# Editing a nanobody against tRNA-(guanine-N1)-methyltransferase

Target sequence, possibly a single domain of the enzyme: MAEFIEAAALAQLRDPGLAPTFPKGLPVLLIKKNGALFALENRCPHLGCPLTLGSLDGDVLTCPCHDWRFDIRSGRFLDAPELGLKIYRTRIAEGKIFVEV

Starting nanobody: QVQLQESGGGLVQAGGSLRLSCAASGSIFRIYFMGWYRQAPGKEREFVAGINYLGTISYADSVKGRFTISRDNDTVYLQMNSLKPEDTAVYYCAAYAILPEDLRYMYRYWGQGTQVTVSS

Computed backbone of the complex, before any changes:
Amino acid sequence: MAEFIEAAALAQLRDPGLAPTFPKGLPVLLIKKNGALFALENRCPHLGCPLTLGSLDGDVLTCPCHDWRFDIRSGRFLDAPELGLKIYRTRIAEGKIFVEV
Amino acid sequence: QVQLQESGGGLVQAGGSLRLSCAASGSIFRIYFMGWYRQAPGKEREFVAGINYLGTISYADSVKGRFTISRDNDTVYLQMNSLKPEDTAVYYCAAYAILPEDLRYMYRYWGQGTQVTVSS
């Protein structure tokens, strides 16, 4: 059963910013951008590279290893949308970020 | 290379307490997460508790209120109170860490496990 798990304090994320988190031990990348939060699987489907050191340009997250590009809203790999990153729901409460995992 | 060394397992009667510890050593640039998992015979390994580099703690529902995780430097502890026979399992320490030779890769490391047996 999925549930919301505290992943980080809101004040600890830069805007814009990428932060690795591990709710229930699952590697989840938090992205803060223009006050909005996104939570994505933090393992590139290519070779499992963490996306923590990737770059964000608009809504496009680029994997640092081999430049695979993902839409952060859908998680889809831009070159083959049947591949992608799992997207997680987020919630803010009491200054904390929760991720449904 | 990273090594995780667990200790503190053993045999305890139901209602009792145990304190597990796990020390990380080796050539480490940063530890992003340390946590505990457990595996009972015939079951899949399951998450128990974890703490990330920002100090955020999470627990599995089955242990919430009975177990407390804490961290001191590169050592993580699991205080297990009000133990039940269903807590019987091998407890594994795990960590996600980045090594100095390649900051692009975050690897997951496992300890060898420590047996916890809770008798009725």
């Amino acid at each position: 059963m999925a549930e919301f798990i505290e992943a980080a304090a809101l004040a600890q994320l830069r805007d814009p910013g990428l932060a690795p988190t591990f709710p229930k031990g699952l590697p989840v990348l938090l992205i803060k951008k223009n006050g909005a939060l996104f939570a994505l699987e933090n393992r590139c489907p290519h070779l499992g590279c963490p996306l923590t050191l990737g770059s964000l340009d608009g809504d496009v997250l680029t994997c640092p290893c081999h430049d695979w590009r993902f839409d952060i809203r859908s998680g889809r790999f831009l070159d083959a949308p049947e591949l992608g990153l799992k997207i997680y729901r987020t919630r803010i409460a009491e200054g904390k970020i929760f991720v449904e995992v | 290379q990273v090594q995780l060394q667990e200790s503190g397992g053993g045999l305890v009667q139901a209602g009792g307490s145990l304190r597990l510890s796990c020390a990380a050593s080796g050539s480490i640039f940063r530890i992003y997460f340390m946590g505990w998992y457990r595996q009972a015979p015939g079951k899949e390994r399951e998450f128990v508790a974890g703490i990330n580099y920002l100090g955020t703690i999470s627990y599995a529902d089955s242990v919430k209120g009975r177990f407390t995780i804490s961290r001191d430097n590169d050592t993580v502890y699991l205080q297990m109170n009000s133990l039940k026979p269903e807590d019987t399992a091998v407890y594994y320490c795990a960590a996600y860490a980045i090594l100095p030779e390649d900051l692009r890769y975050m690897y997951r490391y496992w300890g060898q496990g420590t047996q916890v047996t809770v008798s009725s």

The site combines strand residues of the target (E3, I5 to A8, A19, P20), its helical Q12, and loops carrying F22 to P27, P50 and C65. The nanobody's CDR1 lies against target F22, CDR2 against E6, A7, Q12 and P20, and CDR3 against F22, P27, P50 and C65. Numbering is sequential along each chain, rather than by an antibody scheme.

All structures and outcomes here come from computation, not from measurement. Each variant is made from the running best, initially the starting nanobody, and compared with it.

## 1. F33V and Y96I

The F33V and Y96I variant scores below the starting design. Binder F33 packs against target F22 and G25, and binder Y96 against target F22 and P27. With both rings replaced, the model cannot place the nanobody reliably. Smaller, branched side chains may cover this loop poorly, though either edit could be responsible.

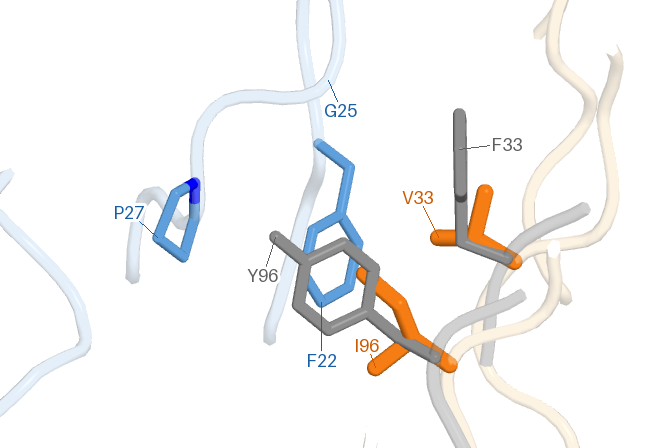
F33V and Y96I near target F22, G25 and P27, with old side chains in gray, new ones in orange and target residues in blue. The close-ups each come from a single predicted structure, whose polar contacts are dashed; a bond that most other predictions lack is treated as absent in the text.

## 2. T56W

T56W is predicted to diminish binding. The original threonine rests against target E6 and A7, whereas tryptophan leaves the complex without a dependable pose. Its indole is probably too bulky to lie along this strand.

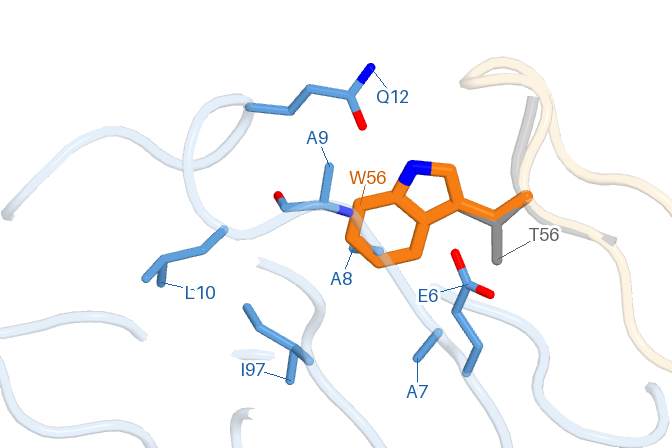
T56W laid onto the earlier design's pose, near target E6, A7, A8 and Q12.

## 3. L54R

With L54R, the modelled interaction gets weaker. Binder L54 packs against target Q12 and hydrogen-bonds to it through its own backbone. The arginine variant's placement is uncertain, so a long, charged side chain may suit this spot poorly.

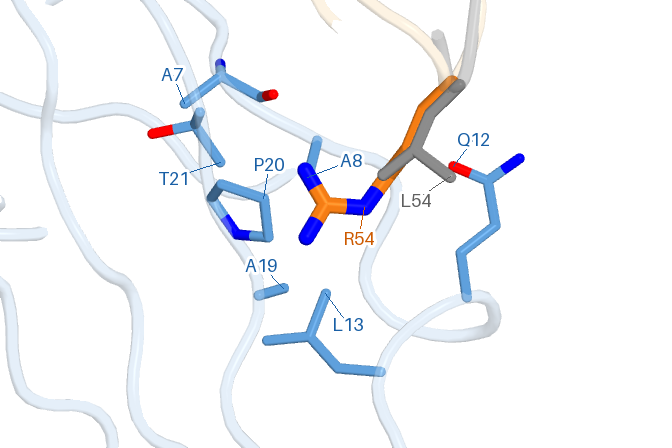
L54R laid onto the earlier design's pose, near target Q12, A19 and P20.

## 4. Y32L and T56V

Together, Y32L and T56V are predicted to bind far better. Leucine keeps the contact with target F22 but gives up P20. Valine packs against target E6 and A7 as threonine does, with a methyl replacing the hydroxyl, which may make it easier to bury. Binder R104 gains a hydrogen bond to the target's P64 backbone, while binder N52 loses its bond to A7. The credit cannot be divided, and both edits enter the running best.

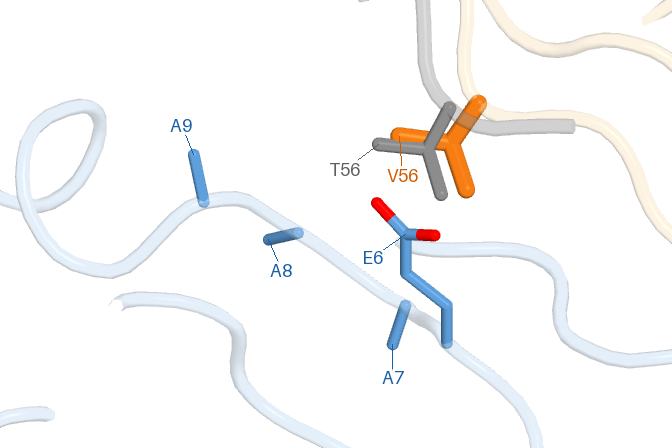
T56V beside target E6, A7, A8 and A9.

## 5. Y53V and Y105M

Y53V with Y105M is predicted to be neutral. Valine loses the tyrosine's hold on target P20, and methionine touches target C49 instead of C65. Binder R104 shifts from target P64 to C65, and binder S58 loses a hydrogen bond to the target's K24 backbone. The contacts do not explain why these losses cost so little. Neither edit is kept.

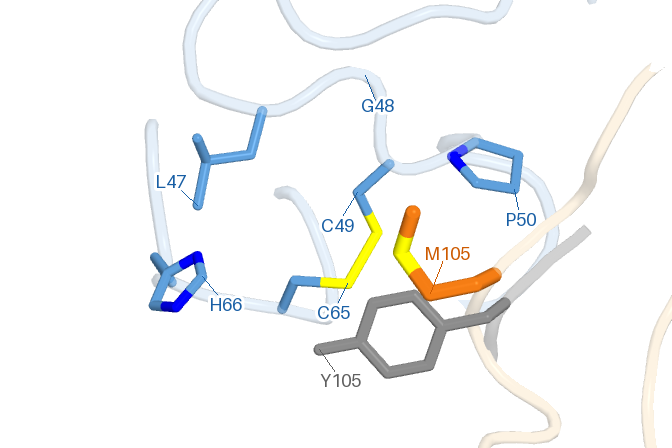
Y105M near target C49, P50 and C65.

## 6. Y96W

Y96W scores above the running best. Tryptophan retains the packing against target F22 and P27 and adds a hydrogen bond to the G25 backbone. A broad ring with an NH donor plausibly suits this mix of nonpolar surface and exposed backbone.

Binder Y37 now bonds to the target's K24 backbone and binder M106 reaches target P27, although binder S58 and R104 lose hydrogen bonds and F47 leaves target G25. The edit is carried forward.

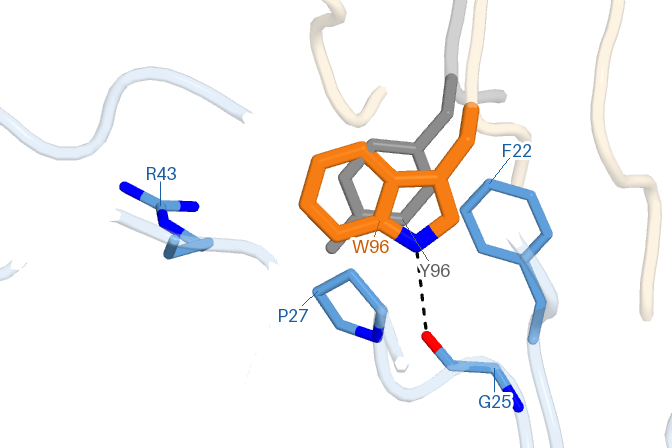
Y96W among target F22, G25, P27 and R43.

## 7. F33L

F33L is predicted to be strongly deleterious. Leucine still touches target F22 and G25, but the hydrogen bonds from binder Y37 and W96 to that loop disappear. Gains elsewhere, including a salt bridge between binder K64 and target E3, do not compensate. The flat ring at position 33 may seat the loop where neighboring residues can bond to it.

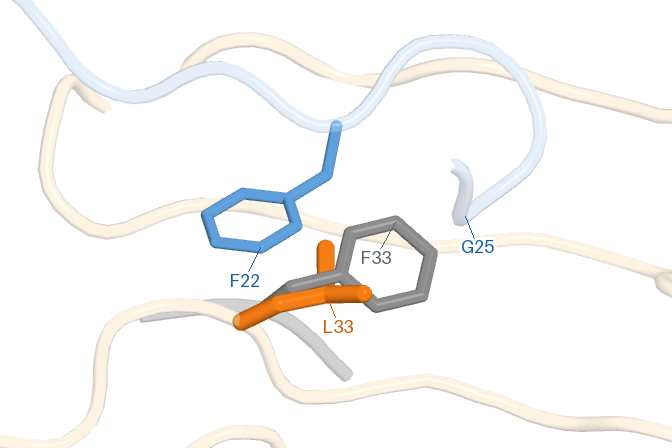
F33L beside target F22 and G25.

## 8. V56K and M106Q

The modelled interaction gets much weaker with V56K and M106Q. Lysine trades packing on target E6 and A7 for a salt bridge with E6. Glutamine bonds to the target's N42 backbone and keeps P50, but leaves F22 and P27. Binder Y53 also loses a hydrogen bond to target P20, and binder L54 its packing on Q12. The new polar contacts appear to be a poor exchange for nonpolar packing.

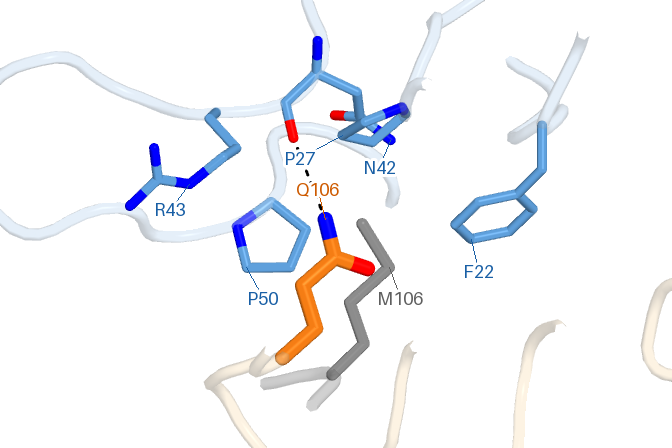
M106Q near target F22, P27, N42 and P50.

## 9. S58N and M106F

Combining S58N and M106F is predicted to boost binding. Serine only grazes target I5, while asparagine packs against it and hydrogen-bonds to the backbone at E6 and K24. Phenylalanine covers the same target residues as methionine, F22, P27 and P50, perhaps fitting their rings better. Binder Y105 also reaches target P50. Either edit may supply the gain, and both join the running best.

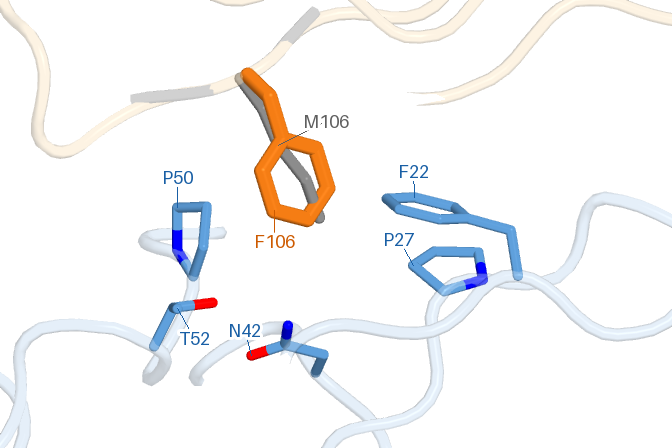
M106F among target F22, P27 and P50.

## 10. F33Y and R104K

The F33Y and R104K variant scores about level with the running best. Tyrosine preserves the ring against target F22 and G25 and adds a hydrogen bond to the G25 backbone. Lysine keeps target C65 and adds L53. Binder N52 regains its bond to target A7, but binder N58 loses its bond to K24 and binder Y53 leaves F22. These conservative edits seem tolerated together, but are not adopted.

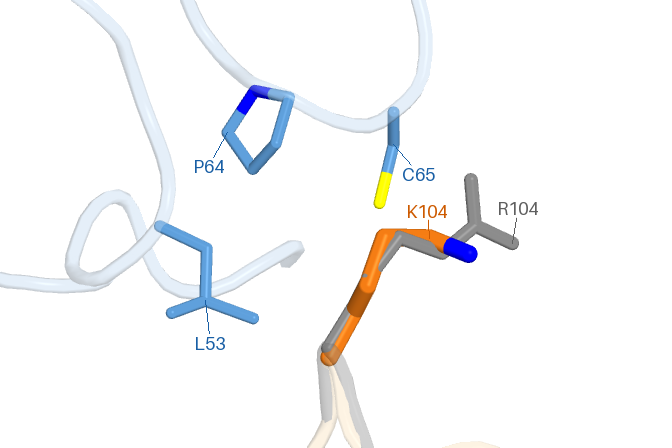
R104K near target L53, P64 and C65.

## 11. Y53F and N58D

Y53F with N58D is predicted to bind far worse. Without its hydroxyl, residue 53 still packs on target P20 but loses its hydrogen bond there and its contact with F22. Aspartate keeps target I5 and the K24 bond but loses the bond to E6, perhaps because it lacks asparagine's donor group. The backbone bond from binder L54 to target Q12 also goes. Neither edit's share can be isolated.

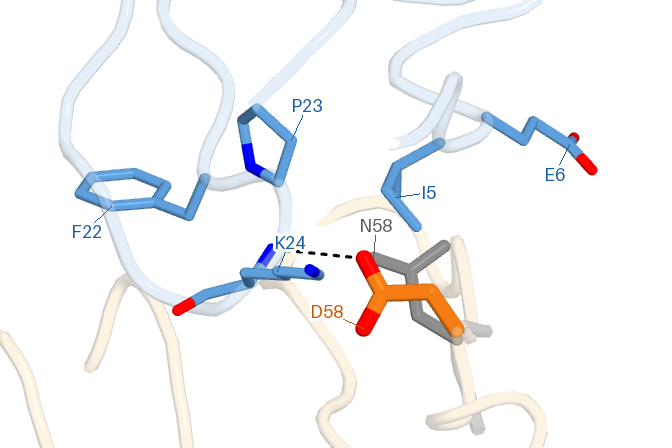
N58D near target I5, E6 and K24.

## 12. F33I and V56T

F33I and V56T together score far below the running best. They replace the ring against target F22 and G25 and the valine against E6 and A7, and no reliable complex emerges. This fits the apparent need for an aromatic residue at position 33, although the restored threonine may contribute.

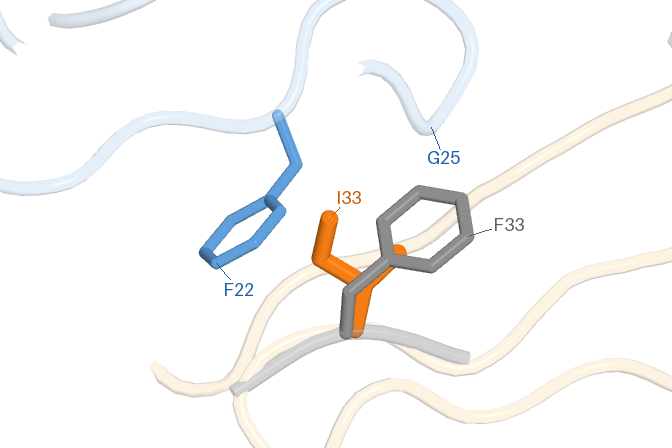
F33I laid onto the earlier design's pose, beside target F22 and G25.

## 13. Y53V and R104H

Predicted binding falls sharply with Y53V and R104H. Valine gives up the tyrosine's packing on target P20 and F22 and its bond to P20, while histidine keeps C65. Binder Y105 and F106 pick up target G48 and R43, respectively, but binder L54 loses its bond to Q12. Y53V also appears in the neutral variant 5, so the histidine or the changed background may matter here.

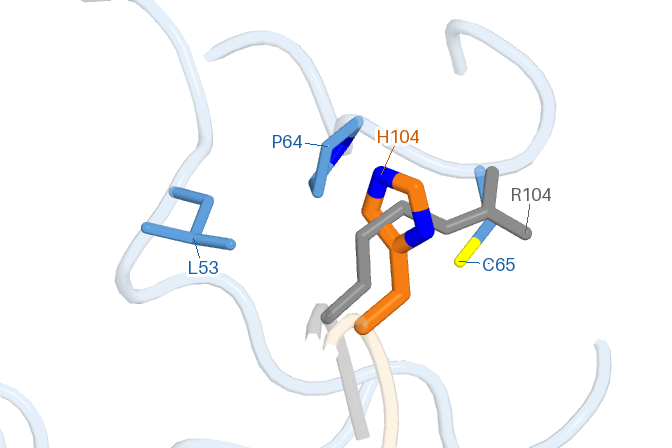
R104H near target L53, P64 and C65.

## 14. L32P and R104W

The pair L32P and R104W is predicted to diminish binding greatly. Proline still touches target F22, and tryptophan packs against target L53 and P64 instead of C65. Again, the bond from binder L54 to target Q12 is lost. Proline may distort CDR1, or the indole may shift the nanobody, but the contacts cannot settle the cause.

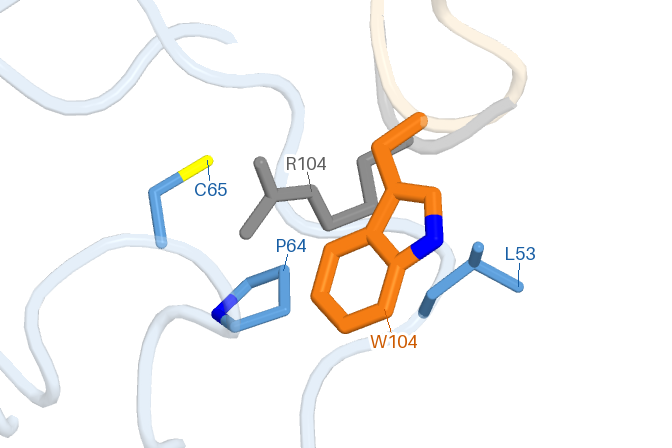
R104W near target L53, P64 and C65.

## 15. N58S and F106L

With N58S and F106L, the modelled interaction becomes far weaker. Serine gives up the bonds to the target backbone at E6 and K24 and scarcely reaches I5. Leucine holds target F22 and P50 but misses P27, and binder Y105 slips off P50. Both replacements probably fall short of surfaces the larger residues reach.

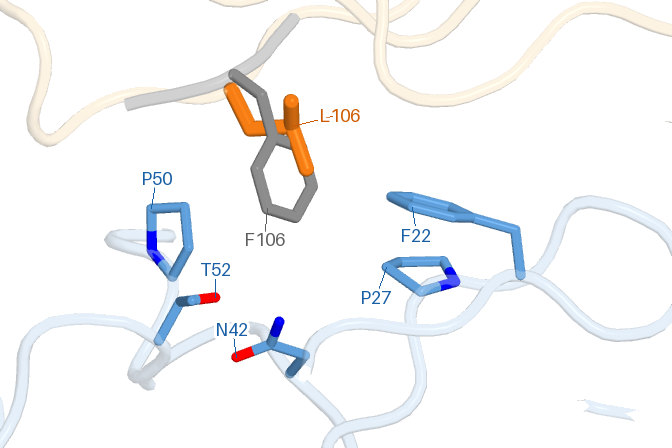
F106L near target F22, P27 and P50.

## 16. V56T and W96P

V56T combined with W96P is predicted to be highly deleterious. Threonine keeps its packing on target E6 and A7 and adds a bond to the A7 backbone. Proline retains target F22 but loses P27 and the G25 bond. Binder R108 bonds to G25 instead, while binder Y37 loses target K24 and binder Y53 loses F22. Removing the indole is the likelier cause, though it is not tested alone.

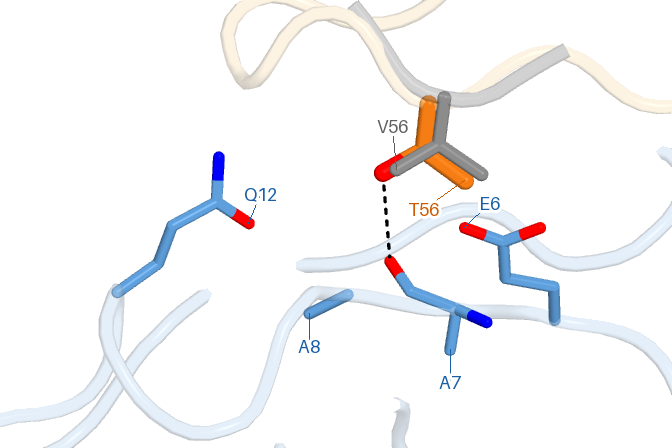
V56T beside target E6, A7 and A8.

## 17. N52Q and Y105I

N52Q and Y105I leave predicted binding essentially unchanged. Asparagine only brushes the target, whereas the longer glutamine bonds to its backbone at A7 and F22 and packs against T21 and F22. Isoleucine keeps target C49 but loses P50 and C65. Binder Y53 releases target P20 and F22, and binder F106 gains N42. Gains and losses seem to cancel, and the running best stands.

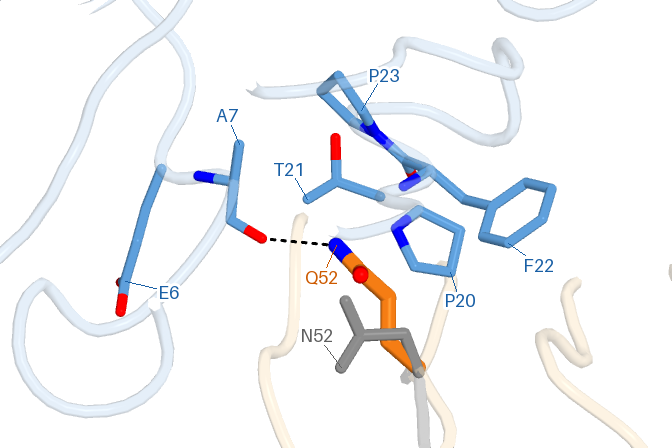
N52Q near target A7, T21 and F22.

## 18. F106W

F106W scores below the running best. Tryptophan keeps target F22 and P50 and reaches P20 and N42, but leaves P27, while binder Y105 loses P50. The larger ring touches more of the target yet appears to fit this patch less well than phenylalanine.

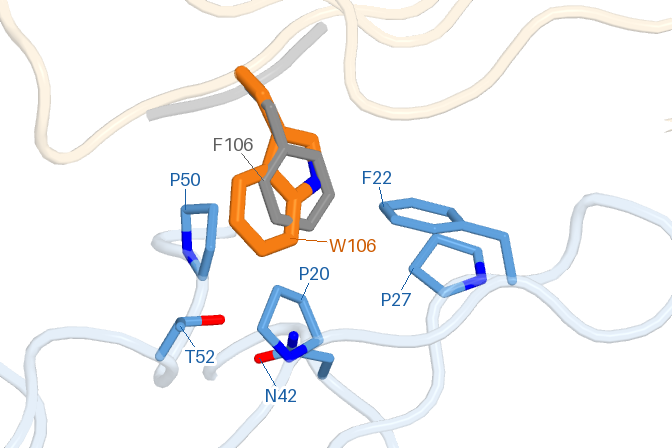
F106W among target P20, F22, P27, N42 and P50.

## The best design

Variant 9 is the overall best, carrying Y32L, T56V, S58N, Y96W and M106F. It scores far above the start, and its interface is predicted with confidence.

Final sequence: QVQLQESGGGLVQAGGSLRLSCAASGSIFRILFMGWYRQAPGKEREFVAGINYLGVINYADSVKGRFTISRDNDTVYLQMNSLKPEDTAVYYCAAWAILPEDLRYFYRYWGQGTQVTVSS

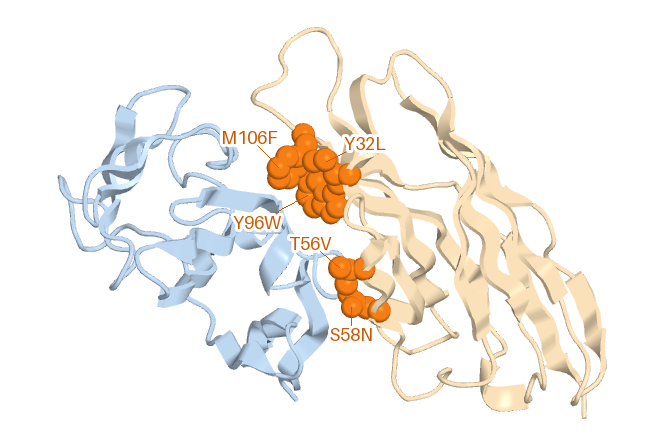
The whole final complex, with the target pale blue, the binder pale orange and side chains that differ from the start as orange spheres.

## What this target wants from a binder

The predictions favor aromatic packing around the target's F22, G25, P27 and P50. Binder position 33 prefers phenylalanine, with tyrosine apparently tolerated, and position 96 does best with tryptophan, which also bonds to the backbone. These single-edit comparisons are the firmest evidence, along with the preference for phenylalanine over tryptophan at 106.

Paired edits support leucine at binder position 32, a compact valine at 56 against target E6 and A7, and asparagine at 58 to reach the target backbone. Binder L54 is worth preserving, since every variant with a reliable pose that loses its bond to target Q12 scores far lower. Binder positions 52, 53, 104 and 105 accept some substitutions, depending on the accompanying edits.

The predictions disfavor aliphatic residues at binder position 33, arginine at 54 and bulk at 56. Variants that remove the ring at 96 or 106 also fare poorly, and a new salt bridge or hydrogen bond does not reliably repay lost packing around the target's F22 loop.